The target is TsaE, a bacterial protein that helps make the tRNA modification threonylcarbamoyladenosine, here from the Terrabacteria group. The site spans an exposed strand, its flanking loops and a neighboring helical stretch. The binder is a minibinder of 92 residues. Every structure and every change in binding described here is computed, not measured.

Target sequence: MQLTTETEEETKTLAEGLAVALEAGDIISLTGDLGAGKTRFVQGLADGLGIKKPVTSPTFTIIKQYDDGRLPLYHFDVYRLNGPSDLRALGYEEYFFGDGITVIEWGDKINDLLPPDHLTIEFHRTTESVNRRTLVFTSRGQRSEQLKKVLEHE

Starting binder sequence: MEVERRYLRSEEEVHEVMRELIREGRRISRRLRGVIAVPPEREGEDNLLLVQTDRILIVLMARKRGDGFDVVIERMPPKEDPDEEFRRRLQQ

Backbone model:
Amino acid sequence: MQLTTETEEETKTLAEGLAVALEAGDIISLTGDLGAGKTRFVQGLADGLGIKKPVTSPTFTIIKQYDDGRLPLYHFDVYRLNGPSDLRALGYEEYFFGDGITVIEWGDKINDLLPPDHLTIEFHRTTESVNRRTLVFTSRGQRSEQLKKVLEHE
Amino acid sequence: MEVERRYLRSEEEVHEVMRELIREGRRISRRLRGVIAVPPEREGEDNLLLVQTDRILIVLMARKRGDGFDVVIERMPPKEDPDEEFRRRLQQ
Repeated sequence: MQLTTETEEETKTLAEGLAVALEAGDIISLTGDLGAGKTRFVQGLADGLGIKKPVTSPTFTIIKQYDDGRLPLYHFDVYRLNGPSDLRALGYEEYFFGDGITVIEWGDKINDLLPPDHLTIEFHRTTESVNRRTLVFTSRGQRSEQLKKVLEHE
Repeated sequence: MEVERRYLRSEEEVHEVMRELIREGRRISRRLRGVIAVPPEREGEDNLLLVQTDRILIVLMARKRGDGFDVVIERMPPKEDPDEEFRRRLQQ
């Protein structure tokens, strides 16, 4: 499934809508080039969960946790890691299989660690517009397919 | 500030301590503001972990010595910005 957004605010609004359907244990992998909209999407997820603390693009931070919304949000940014072994050193399983929502920026760097059931969102820039983004959604199981269908009916 | 010093005999032991420190931070607050880690195979050779919550900052520094690692663990009040604290520790 593919969706297009024309502005960063549209990307954020799309994520807010998805967040309404999120449940504990849901895992979302975000891929795409730097500046393609991944962090704006995470901000939208946080807003939709009722998280009031700002979500920012970290320079060095790999794991952040936000727990003042409907569910805990575990925000991973693995850009600076070399691969799966670095994340194993940090004990990622307690987040992935825990009581909250996990969102992973640059998730293709740790594909071997992703559970069978997860949603992948690929962010693509277009040559037609500086602000337009194409988001490609790939479901990897029954739960992620249900999440993808939420976006189809909006 | 509380300082703990250890000698650990393997990289896996260092990783086990890192996971325990992350768990410690989450037990104190459940508001994990950030985890910063320097991969051990990068230039500089030192492992650095910062675990910050809204109640504590825990810093692990591991330096390879012989076949093992000299490890220093510091526990202190949280800083305003964990990325800024990390930069300060990287500077000579």

The binder's first helix lies along the target's A89, L90, E94 and Y95. Its second strand pairs with the backbone of the target's I62 and I63, and its second helix meets the target's loop at T59, F60 and T61. Each design is made from the best one so far, called the reference, and compared with it. At the outset, the reference is the starting binder.

Under R31->I, predicted binding to the target is far worse. The binder's R31, on the first helix, sits near the target's K53, so removing its positive charge might seem to relieve a repulsion. Yet the variant has no reliable modelled pose, and the old contacts do not explain why. The reference is unchanged.

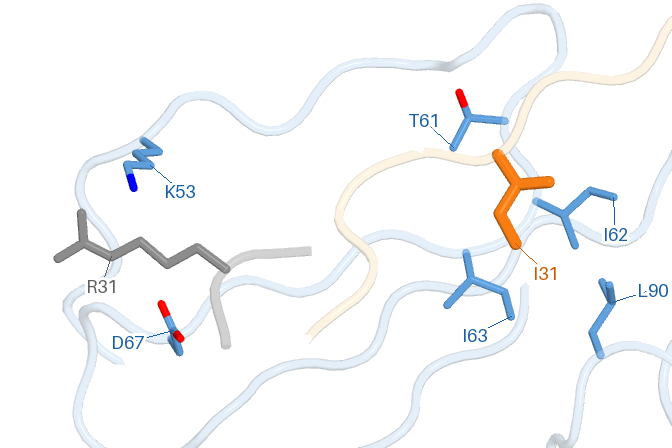
R31->I laid onto the earlier pose near the target's K53, I63 and D67, with the old side chain in gray, the new one in orange and the target's residues in blue. Throughout, dashed lines are the polar contacts of just the one model drawn; a bond that most other predictions lack is treated as absent in the text.

The binder bearing P39->L is predicted to stick to the target better than the reference. On the binder's second strand, proline rests against the target's D86, whereas leucine reaches both D86 and A89. The binder's R19 also gains a hydrogen bond to the target's A89 backbone, and its R31 meets the target's Y66. The longer nonpolar side chain probably covers the target's helix more fully. This design becomes the reference.

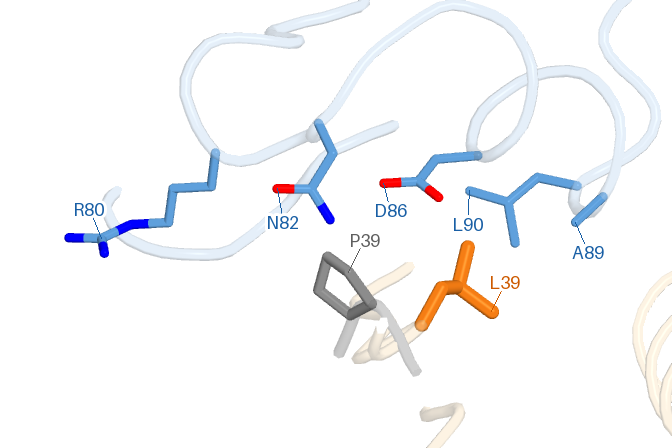
P39->L beside the target's D86, A89 and L90.

Next to the reference, the D83->R variant is predicted to bind the target far worse. The binder's D83, on the second helix, hydrogen bonds to the backbone of the target's T59, F60 and T61. Arginine only grazes the target's T56 and T61, and the binder's R87 loses its hold on F60. A short carboxylate can accept hydrogen bonds from several backbone NH groups at once, which a long, positive donor cannot do. D83 stays.

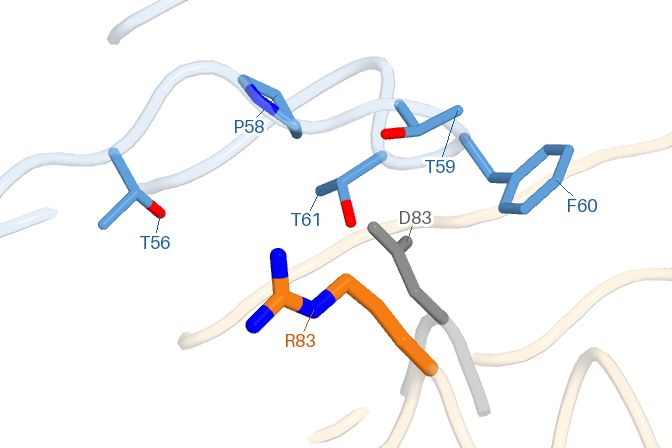
D83->R at the target's loop, with T56, T59, F60 and T61.

Under L32->N/F86->L, computed binding is worse. The binder's L32, on the first helix, lies against the target's Q65 and shares a backbone hydrogen bond with it. Asparagine contacts the target's K53 instead, the backbone bond passes to the binder's R33, and its R31 leaves K53 and Y66. On the second helix, leucine at 86 still touches the target's F60, as phenylalanine does. The rearrangement around position 32 may be the cost, but neither edit is tested alone. Both are dropped.

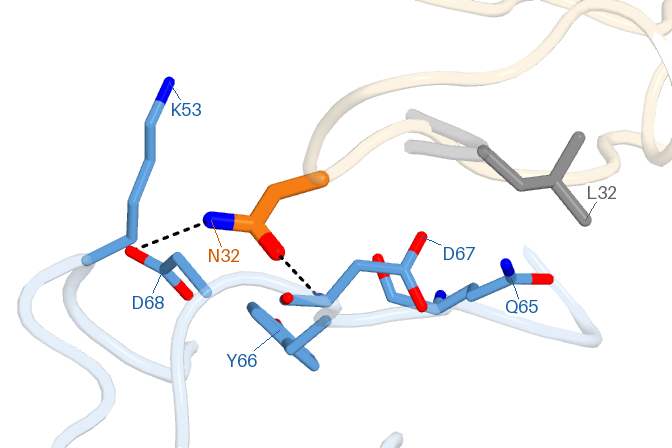
L32->N near the target's K53, Q65 and Y66, with the old binder laid onto the new pose.

The binder bearing H15->F/L39->H is expected to stick far worse than the reference. In the reference, the binder's H15 on the first helix and L39 on the second strand both touch the target's A89, and L39 also meets D86. The variant cannot be placed with confidence, so there are no new contacts to read. A polar ring at 39 may undo what leucine offers, though the phenylalanine could equally be responsible. Neither edit is kept.

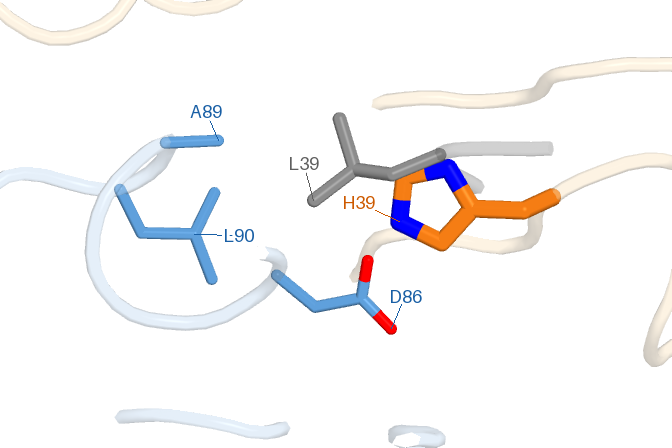
L39->H with the target's D86, A89 and L90.

Next to the reference, the H15->E/D83->Y variant binds far worse in the prediction. The edits replace the histidine beside the target's A89 and the aspartate that grips the target's T59 to T61 backbone, and no dependable pose results. Losing that carboxylate is a plausible cause, given D83->R, but the new negative charge at 15 may contribute. The reference stands.

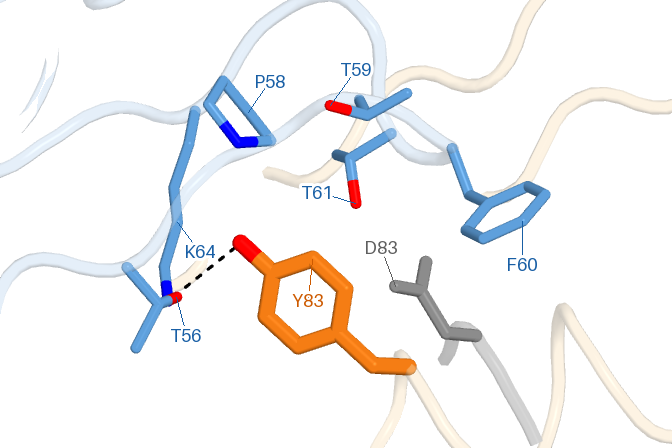
D83->Y by the target's P58, T59, F60 and T61.

Under R26->T, modelled binding is worse. From the first helix, the binder's R26 hydrogen bonds to the target's Q65, forms a salt bridge with E94 and lies against Y95. Threonine keeps only a faint contact with Y95. The binder's R31 moves to form a salt bridge with the target's D67, but this apparently does not compensate. The position seems to need a side chain long enough to span the gap, and R26 is retained.

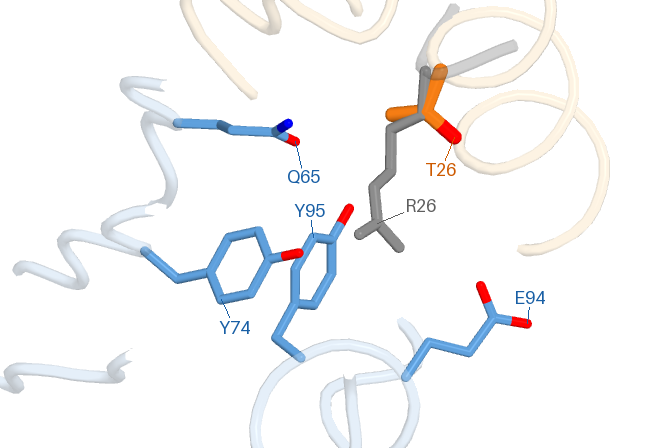
R26->T facing the target's Q65, Y74, E94 and Y95.

The binder bearing I36->A/F69->Y is predicted to stick better than the reference. On the second strand, the binder's I36 touches the target's F60 and T61, while alanine touches only F60. The binder's own L90, on the second helix, now also reaches that phenylalanine. Position 69, on the fifth strand, has no lasting target contact with either ring. Trimming 36 may let the binder settle around F60, although an indirect effect of the tyrosine cannot be excluded. Both edits enter the reference.

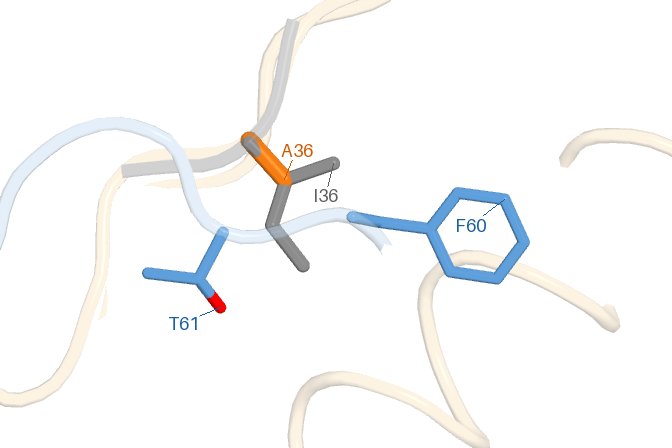
I36->A next to the target's F60 and T61.

Next to the reference, the G34->V/V35->Y variant has far worse predicted binding. The binder's V35 pairs with the backbone of the target's I62 and I63 and rests on I63. In the variant, valine at loop position 34, where glycine makes only light contact, takes over that role. Tyrosine at 35 lies against the target's F60 and T61, hydrogen bonding to T61, and the binder's A36 moves from the target's F60 to its L90. The strand appears to have slipped by one residue into a less favorable alignment. Both edits are discarded.

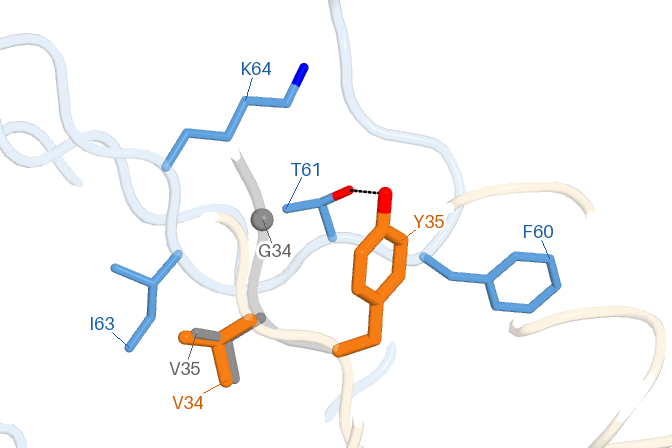
G34->V/V35->Y along the target's F60, T61, I63 and K64.

Under R23->E/R30->Q, binding is computed to be far worse. Both arginines project from the binder's first helix toward acidic target residues, R23 forming a salt bridge with E94 and R30 with D99. Glutamate at 23 puts a negative charge beside E94, and glutamine at 30 only brushes the target's Q65 and D67. Trading two attractions for a repulsion probably explains the loss, though each edit's share is unknown. The arginines stay.

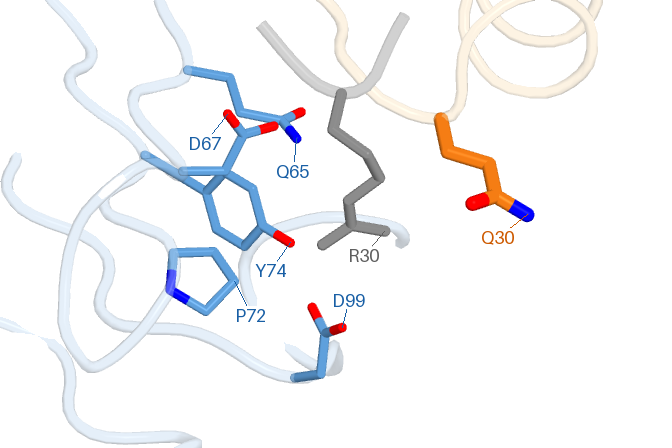
R30->Q near the target's Q65, D67 and D99.

The binder bearing I22->V is predicted to stick about as well as the reference. The binder's I22, on the first helix, lies against the target's L90. Valine keeps this contact and also touches Y95, while the binder's R19 exchanges some contacts along the same target helix for others. Either branched nonpolar side chain seems adequate. With no clear gain, the reference keeps isoleucine.

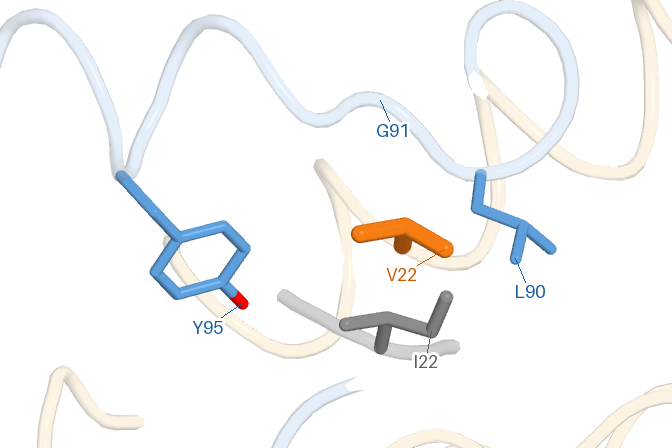
I22->V with the target's L90, G91 and Y95.

Next to the reference, the R33->V/A37->Y variant is expected to bind worse. Loop position 33 hardly touches the target with either side chain. On the second strand, the binder's A37 sits loosely by the target's F60, I62 and L90, and tyrosine presses on that L90. However, the binder's L39 loses the target's A89 and L90, and its E41 loses N82. The large ring may push the rest of the strand away, though the edits are not separated. Neither is carried forward.

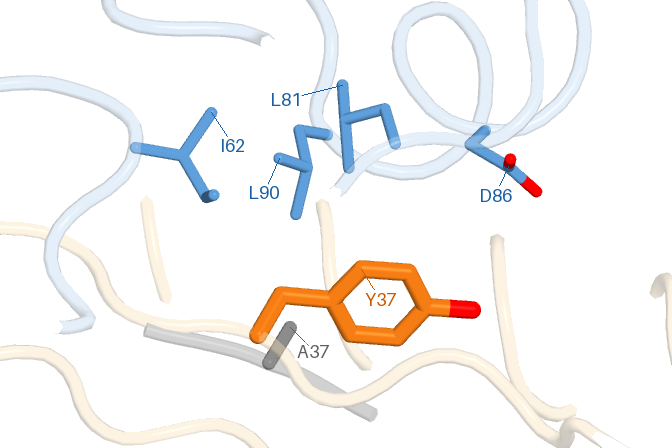
A37->Y among the target's I62, L81, D86 and L90.

Under A37->V/P40->Y, predicted binding is far better. The pose shifts, and valine at 37 sits against the target's T61 and K64. The binder's P40 has no steady target contact, but tyrosine there lies against the target's D86 and L90 and makes a backbone hydrogen bond with F60. Proline lacks a backbone NH, so replacing it may allow the strands to pair further along.

The binder's V38 now pairs with the target's I62 and I63, a role previously held by V35. On the first helix, the binder's M18 gains contact with the target's A89 and its I22 with Y95, while its R31 no longer crowds the target's K53. The gain belongs to the two edits together, and this design becomes the reference.

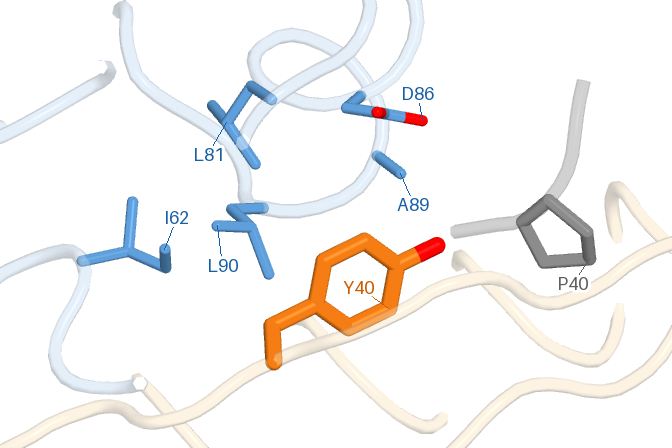
P40->Y near the target's I62, D86, A89 and L90, with the old binder laid onto the new pose.

The binder bearing E41->H/L90->V sticks about as well as the reference in the prediction. Histidine on the second strand gives up the salt bridge from the binder's E41 to the target's R80, and valine at the binder's position 90 scarcely reaches the target's F60. Meanwhile, the binder's R42 forms a salt bridge with the target's D86. That may offset the losses, or the two lost contacts may matter little. The reference is unchanged.

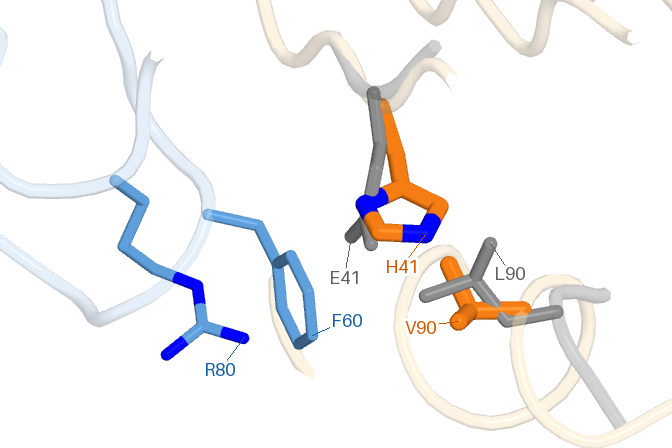
E41->H/L90->V with the target's R80 and F60.

Next to the reference, the V35->T variant is predicted to bind about equally well. In the shifted pose, the binder's V35 lies against the target's K53, K64 and Y66. Threonine has nearly the same shape and touches the same three residues, so this fairly polar patch appears to tolerate a hydroxyl in place of a methyl. Valine remains.

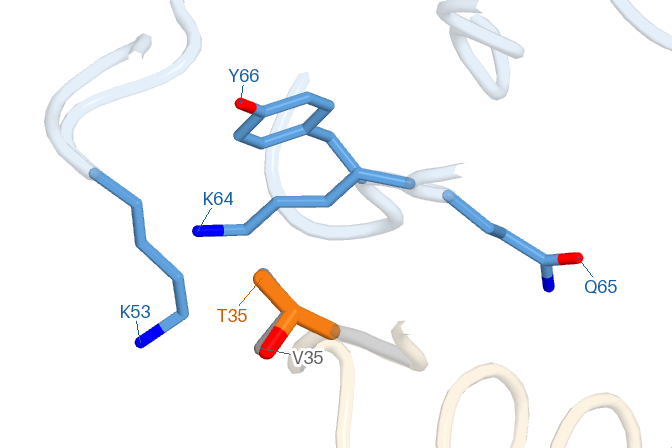
V35->T against the target's K53, K64 and Y66.

Under G34->F/D83->E, modelled binding is far worse. The binder adopts a different pose. Its G34 shares a backbone hydrogen bond with the target's D67 in the reference, whereas phenylalanine lies against T61 and K64. Glutamate at 83 abandons the target's T59 and F60 backbone for a hydrogen bond to T56 and a salt bridge with K64. Keeping the charge may not suffice if the side chain is too long, but the loop may also need glycine's flexibility. Both edits are dropped.

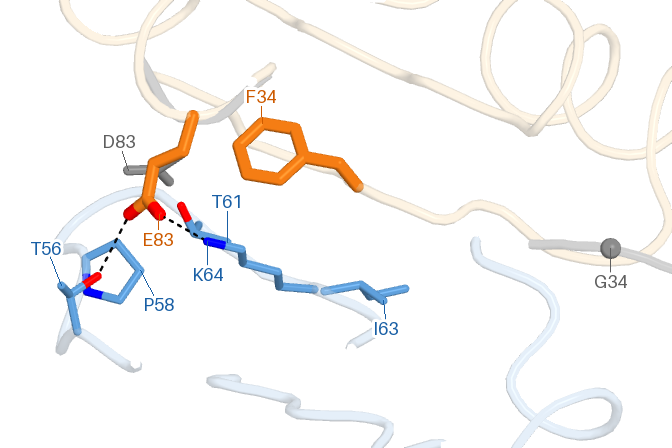
G34->F/D83->E near the target's T56, T61 and K64, with the old binder laid onto the new pose.

The binder bearing R26->K/V35->D is expected to stick about as well as the reference. Like arginine, lysine at 26 reaches the target's Q65, Y74 and Y95, but it lacks the salt bridge with E94. Aspartate at 35 forms salt bridges with the target's K53 and K64 while losing Y66, and the binder's V38 loses the target's L90. Gains and losses may cancel. Lysine preserves the reach that threonine lacks, which fits a need for length at 26. Neither edit is adopted.

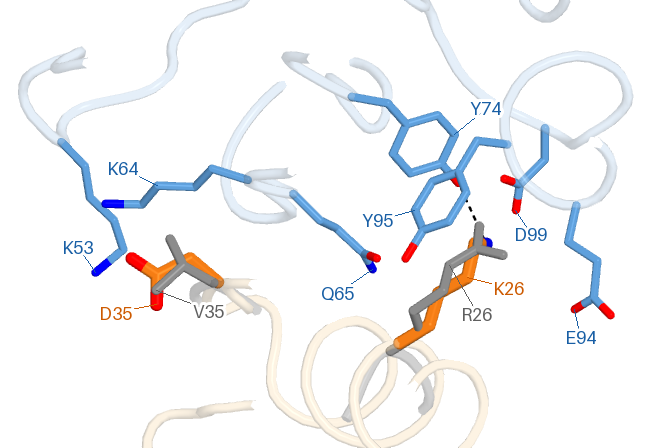
R26->K/V35->D with the target's K53, K64, Q65, Y74, E94 and Y95.

Next to the reference, the R33->Q variant shows about the same predicted binding. The binder's R33 lies against the target's D68 and hydrogen bonds to the backbone of D68 and G69, while glutamine only skims D67 and D68. A salt bridge appears between the binder's D54 and the target's K53. The loop contacts may contribute little, or the new bridge may replace them. R33 is kept.

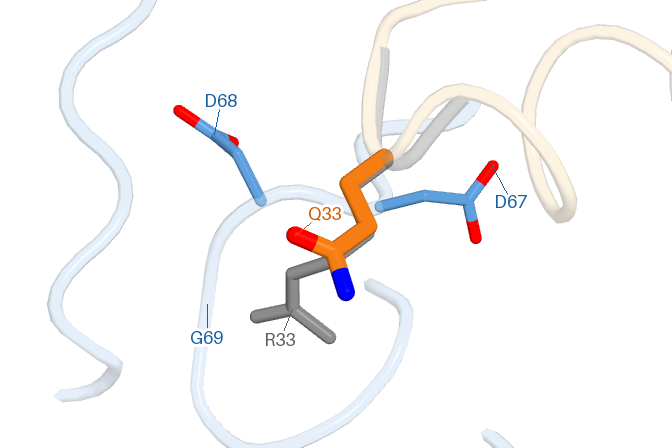
R33->Q beside the target's D67, D68 and G69.

The best design overall is the reference established by A37->V/P40->Y, which also carries P39->L and I36->A/F69->Y. Its modelled interface is confident, and it is predicted to bind far better than the starting binder.

Final binder sequence: MEVERRYLRSEEEVHEVMRELIREGRRISRRLRGVAVVLYEREGEDNLLLVQTDRILIVLMARKRGDGYDVVIERMPPKEDPDEEFRRRLQQ

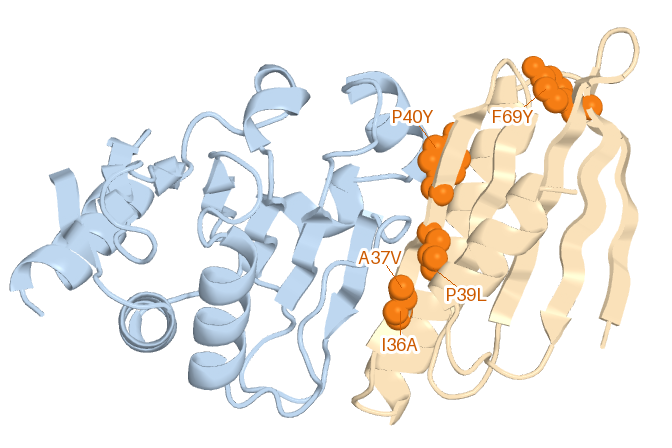
The whole final complex, with the target in pale blue, the binder in pale orange and the side chains that differ from the start as orange spheres.

The predictions favor a binder whose second strand pairs with the target's backbone from F60 to Q65. In the best design, this strand has small or medium nonpolar side chains at 36 to 39 and, in place of proline at 40, a tyrosine against the target's D86 and L90. The second helix holds the target's loop through aspartate at 83, with F86, R87 and L90 gathered around the target's F60. The first helix offers a branched nonpolar residue at 22 for the target's L90, a long basic residue at 26, and arginines at 23 and 30 facing the target's acidic E94, D67 and D99. In this pose, the binder's positions 33, 35 and 41 appear to tolerate polar substitutions.

The predictions disfavor replacing the binder's D83, shortening position 26 to threonine and putting isoleucine at 31. On the evidence of paired edits only, they also weigh against removing the positive charges at 23 and 30, replacing H15 or G34, placing asparagine at 32 or histidine at 39, and, in the earlier pose, putting tyrosine at 35 or 37.